Scientist: The target is large ribosomal subunit protein uL24 from Actinomycetota: MAKMKLKKGDRVQVIAGKDKGVVGEIIAVDPANERVTVQGANIVRRHTRDSADASGAQVKGGIISVEAPLHVSNVQLLVKDGSKDVLTRIGAQRQKVSKRRADGSEYEGTRGVRIARKTGKEI

The starting minibinder is: LAREIERYLRERVPLTEAEWDDVRDAVKRPRRDNDVLLFAVPVNRGGIIYFLVVDYAYDDGRLVIYPHMYPDSEFEPVN

A model of the two together, with the target as the first chain:
């Protein structure tokens, strides 16, 4: 089963294909098909010609440009390491946290966090 | 308003809840083409990628919404 660790809002760089080098934010994910959509990457367009509607009024043609999904193997997470950007794989970790019961008392629980393997820091 | 656009679309376009999340995000970042605003969401059905393109504008003070579903084969790469 493919594991999607990339999320909307993640900053990534395209590392393969015709858009190699493009940096952008993930705006959509498709975990079942292992695809992500990256703002500014893999732009495709559709031309619409001038036409007339049913009433005979002129309908102006245009161009629709959209980001098409990329396979996750074509991108990698980009994170800060000090003042510079570095590419990284994503790891997972359980962190201990204080949680609160309905009566206000606290207890120790855990949460899962994503770790940038290159920096060891939470994403 | 994004909620009004989603309400209109839910009566007309069958999407999954994950795809509705994509619509809610996309409506926050519309592109402008002349006097019309639009956003797009990729939709995968059976391995075929479609784009739900939603145009909207105010016509005489009323919000008019036009959803279109285009297969990716109707689009060309830019590069």

Every structure and outcome here is a computed prediction, not a measurement.

Could Arg31Trp+Glu74Gln cost the binder some of its grip on the target?

Colleague: Yes, the predicted grip loosens. Binder Arg31 hydrogen-bonds to the backbone of target Ser65, and binder Glu74 forms a salt bridge with target Arg46. Replacing both leaves no reliable binding pose, so the starting design remains our template, the best so far.

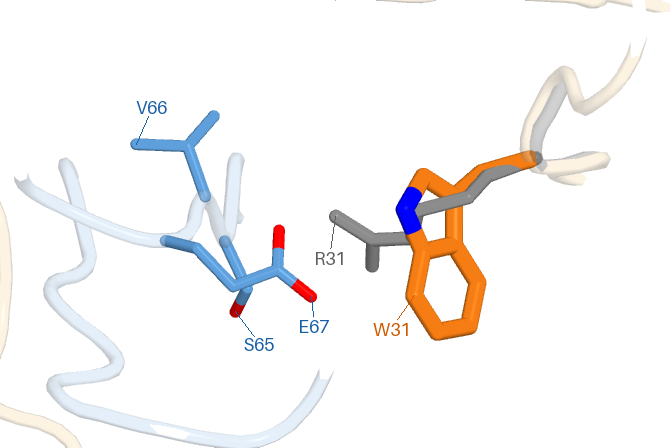
Arg31Trp is overlaid on the template's pose near target Ser65 and Glu67, with the old side chain gray, the new orange and target residues blue. Dashes in these pictures mark polar contacts in a single prediction; the text goes by what most predictions agree on, which may be fewer bonds.

Scientist: Assuming the Phe51Met+Val78Gly candidate were built, would it beat the template?

Colleague: Probably not; it is predicted to fall short. Binder Phe51 rests against target Val44, Val66, Ala68 and Pro69, while binder Val78 lies along target Ile43 to Arg45. The candidate cannot be placed reliably, perhaps because it gives up hydrophobic surface.

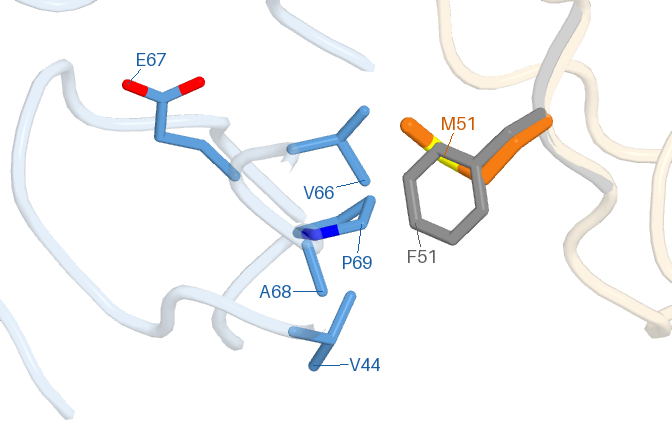
Phe51Met is overlaid on the template's pose among target Val44, Val66, Ala68 and Pro69.

Scientist: Does Asp25Gln+Arg29Ile weaken or strengthen the grip?

Colleague: Weakens it, in the prediction. Binder Asp25 pairs with target Lys8, whereas binder Arg29 only grazes target Ile27. Neutral glutamine cannot keep that salt bridge, but the pose is uncertain and either mutation could be responsible.

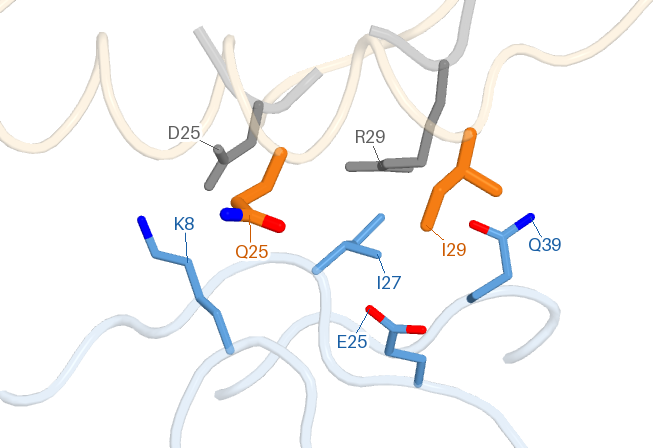
Asp25Gln+Arg29Ile appears with target Lys8 and Ile27.

Scientist: Does Ile49Thr+Phe51Tyr retain, exceed or fall short of the template's binding?

Colleague: It is expected to fall short. Binder Ile49 and Phe51 both touch target Pro69. Their replacements add hydroxyl groups, which may suit this nonpolar patch poorly, though no dependable pose emerges to show it.

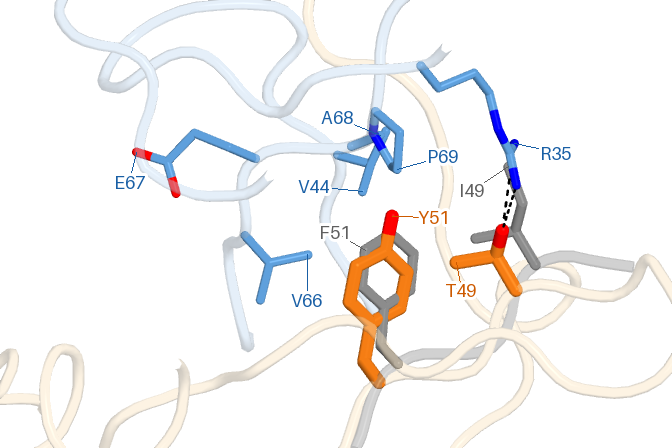
Ile49Thr+Phe51Tyr appears with target Val44, Val66, Ala68 and Pro69.

Scientist: Does Glu76Trp make this a weaker binder?

Colleague: Yes, weaker as modelled. Binder Glu76 hydrogen-bonds to target Arg45, backbone to backbone. Tryptophan could in principle do the same, so that contact does not explain why the pose becomes uncertain.

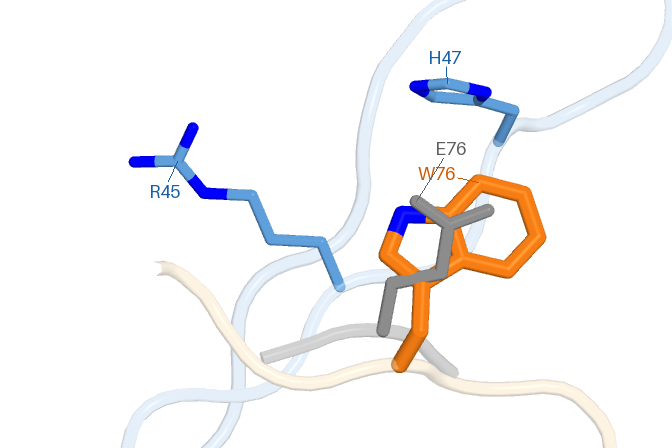
Glu76Trp is shown with target Arg45 and His47.

Scientist: How would you describe the impact of Ala40Val+Pro42Tyr on binding?

Colleague: Negative, the prediction suggests. Binder Ala40 sits against target Val66, and binder Pro42 against target Ala28 and Pro69. The larger replacements may crowd this strand's contact surface, but the candidate has no trustworthy placement.

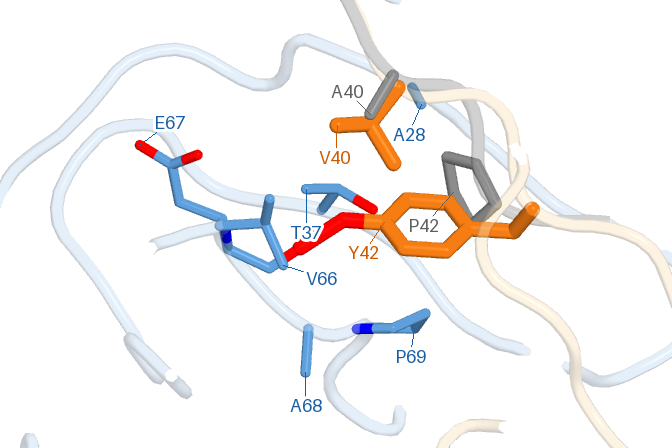
Ala40Val+Pro42Tyr is shown with target Ala28, Val66 and Pro69.

Scientist: Could Asn44Gln cost the binder some grip?

Colleague: Yes, the computed grip loosens. Binder Asn44 only brushes target Asp30 and Asn33, yet lengthening its amide side chain leaves the pose unresolved. Such light contacts offer little explanation.

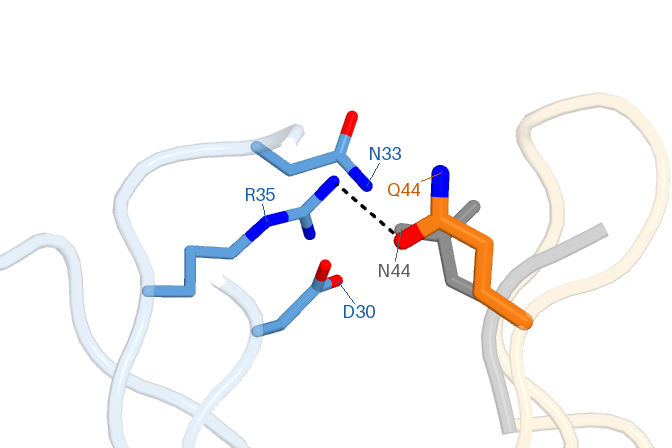
Asn44Gln appears with target Asp30, Asn33 and Arg35.

Scientist: If built, would Val53Met+Glu76Ile beat the template?

Colleague: Probably not; weaker binding is expected. Binder Val53 nestles against target Ile64, and binder Glu76 makes its backbone bond to target Arg45. Methionine may fit less well than compact valine, but with paired mutations and an unsettled pose, the cause stays open.

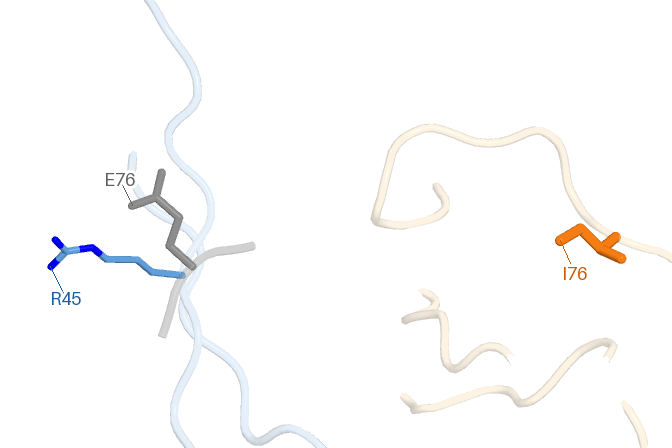
Glu76Ile is overlaid on the template's pose beside target Arg45.

Scientist: Does Leu38Tyr weaken or strengthen the grip?

Colleague: Strengthens it greatly, as predicted, and this candidate becomes the template. Binder Leu38, on the second strand, has no consistent target contact. Tyrosine leans on target Ile64 and hydrogen-bonds to the backbone of target Ser65, so a ring with a polar tip seems well suited here. Elsewhere, binder Asp33 gains a hydrogen bond to the backbone of target Ile63, while binder Glu74 loses its packing against target Arg46.

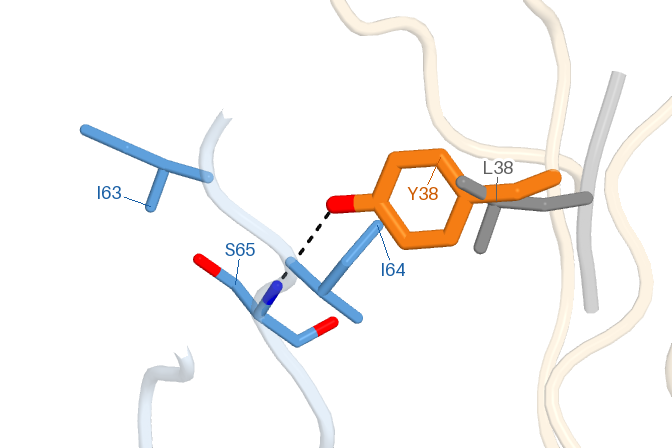
Leu38Tyr is shown with target Ile63, Ile64 and Ser65.

Scientist: Does Asp33Leu+Tyr66Val retain, exceed or fall short of this template's binding?

Colleague: Exceeds it, by prediction, so both mutations carry forward. Binder Leu33 still touches target Gly62 but gives up aspartate's hydrogen bond to target Ile63. Binder position 66 makes no lasting contact before or after, while binder Tyr70 gains packing against target Ile64. Removing a charge from the interface may help, though neither mutation is isolated.

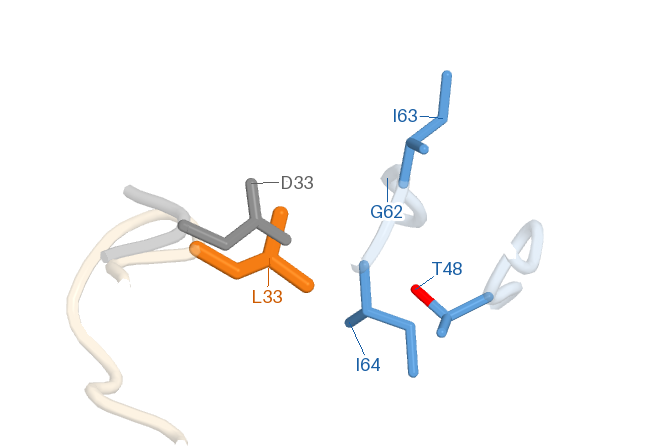
Asp33Leu appears with target Gly62, Ile63 and Ile64.

Scientist: Does Asp59Ile+Asp72Leu make it a weaker binder?

Colleague: Not weaker; it is predicted to be stronger, and becomes the template. Neither aspartate holds a regular contact. Binder Ile59 now skims target Gln58 and Val59, and binder Leu72 skims target Val44 and Ala68. The benefit may be indirect: binder Arg62 gains a salt bridge with target Asp53, and binder Val36 meets target Val59. Meanwhile, binder Phe51 trades target Val44 for Glu67, and binder Pro42 leaves target Pro69.

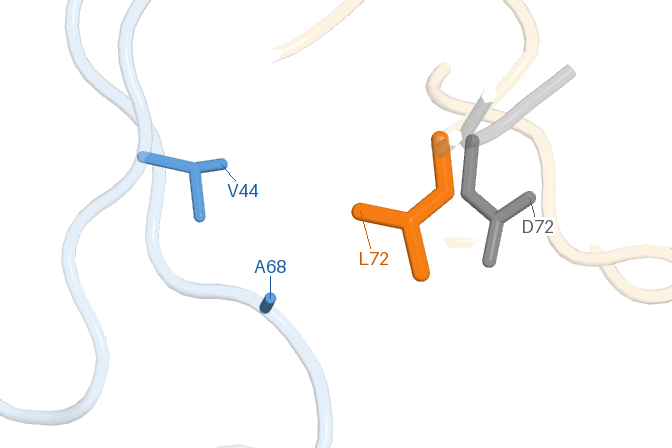
Asp72Leu is shown with target Val44 and Ala68.

Scientist: What is the impact of Glu76Leu on binding?

Colleague: Most likely negligible, going by the prediction, so the template stays. Leucine keeps the backbone bond to target Arg45. The charge seems dispensable in this template, although the earlier tryptophan result cautions that not every side chain will do.

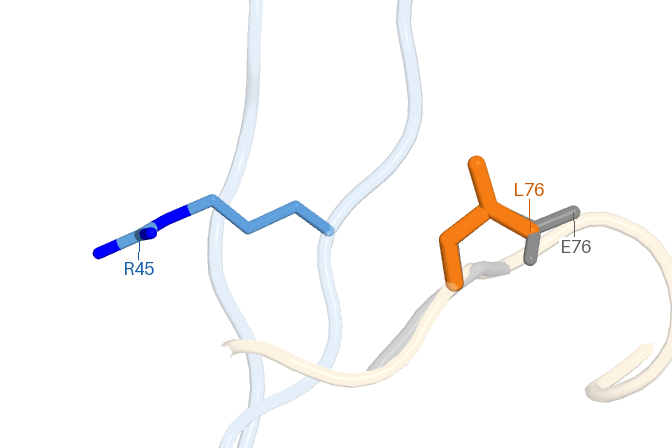
Glu76Leu appears beside target Arg45.

Scientist: Could Tyr70Lys+Val78Asp cost some grip?

Colleague: Yes, the modelled grip loosens. Binder Tyr70 covers target Arg46, Thr48 and Ile64; lysine keeps only the arginine contact, bringing positive charges together. Binder Asp78 keeps the backbone bond to target Ile43 and gains a salt bridge with target Arg45, but loses packing against Val44 and Arg45. Among other shifts, binder Arg62 lets go of target Asp53 and Ser55. The new charge pair apparently cannot offset all this.

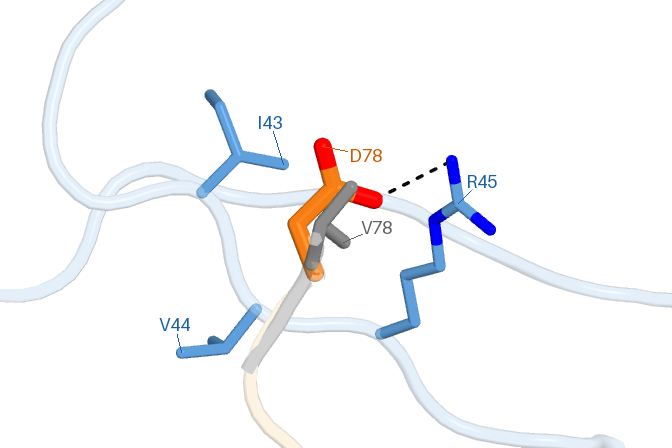
Val78Asp is shown with target Ile43, Val44 and Arg45.

Scientist: Assuming Arg31Phe+Tyr70Glu were built, would it beat the template?

Colleague: Probably not; it is predicted to fall far short. Binder Arg31 bonds to the backbone of target Ser65 and pairs with target Glu67, whereas phenylalanine merely grazes that glutamate. Binder Glu70 forms a salt bridge with target Arg46 but surrenders tyrosine's packing. Both charged replacements at binder position 70 occur in poorer candidates, suggesting the ring matters, though neither is tried alone.

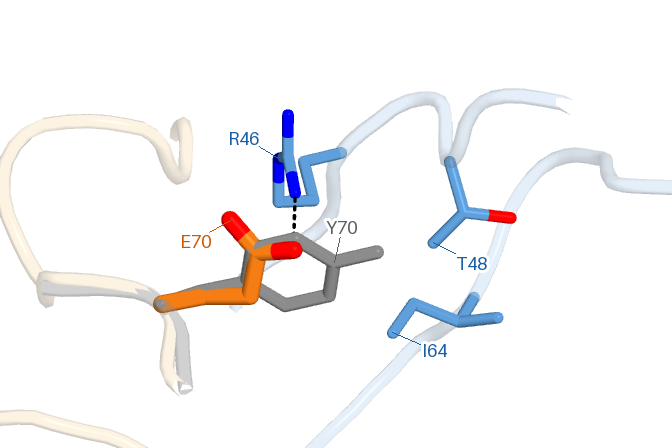
Tyr70Glu appears with target Arg46, Thr48 and Ile64.

Scientist: Does His68Trp+Phe75Glu weaken or strengthen the grip?

Colleague: Weakens it sharply, as computed. Binder His68 hardly reaches target Ser51, but binder Phe75, in a loop, spans target Val44, Arg45, Arg46, Ile64 and Val66. No credible pose remains. Swapping that ring for a charge is the likelier cause, though tryptophan may contribute.

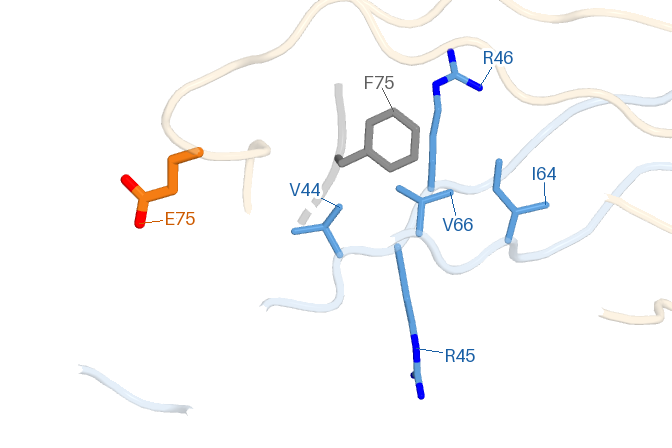
Phe75Glu is overlaid on the template's pose among target Val44, Arg45, Arg46, Ile64 and Val66.

Scientist: Does His68Leu retain, exceed or fall short of the template's binding?

Colleague: Falls short, in the prediction. Leucine loses histidine's faint touch on target Ser51. The cost may lie elsewhere: binder Arg62 parts from target Asp53 and Ser55, and binder Val36 from target Val59. New contacts from binder Asn34 to target Gly61 and binder Phe51 to target Val44 seem not to compensate.

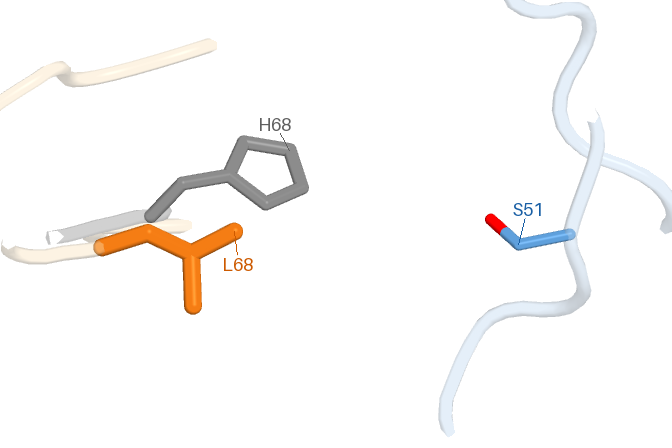
His68Leu is shown beside target Ser51.

Scientist: Which candidate is best overall?

Colleague: The one carrying Asp33Leu+Leu38Tyr+Asp59Ile+Tyr66Val+Asp72Leu. It has a confidently modelled interface and is predicted to bind far better than the start: LAREIERYLRERVPLTEAEWDDVRDAVKRPRRLNDVLYFAVPVNRGGIIYFLVVDYAYIDGRLVIVPHMYPLSEFEPVN

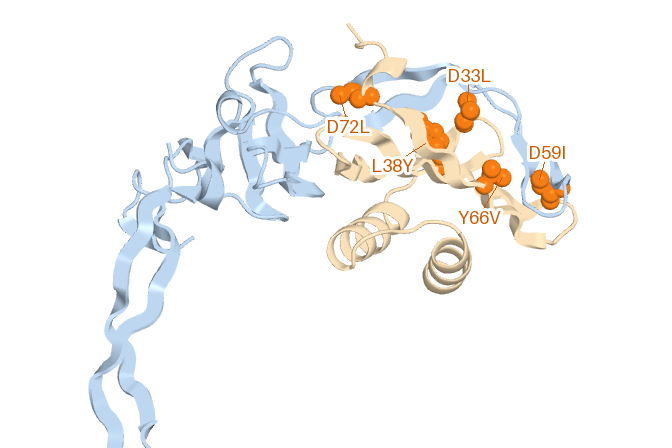
The final complex shows the target in pale blue and the binder in pale orange, with side chains that differ from the start as orange spheres.

Scientist: What does this target want from a binder?

Colleague: The predictions favor aromatic and nonpolar cover over target Val44, Ile64, Val66 and Pro69, supplied by binder Tyr38, Phe51, Tyr70 and Phe75, with Ile49 and compact Ala40, Val53 and Val78 alongside. Tyr38 has the clearest individual support.

They also favor polar partners around that patch: binder Asp22 and Asp25 for target Lys8, binder Arg31 for target Ser65 and Glu67, binder Arg62 for target Asp53, and binder Glu74 for target Arg46. Binder positions 76 and 78 add backbone bonds to target Arg45 and Ile43.

Nonpolar residues at binder positions 33, 59, 66 and 72 are favored too, though only on evidence from paired mutations, and binder Asn44 and His68 are best kept. The predictions discourage enlarging binder Ala40 and Pro42 together, stripping away the polar partners, or trading broad packing for a charge, even one that forms a salt bridge.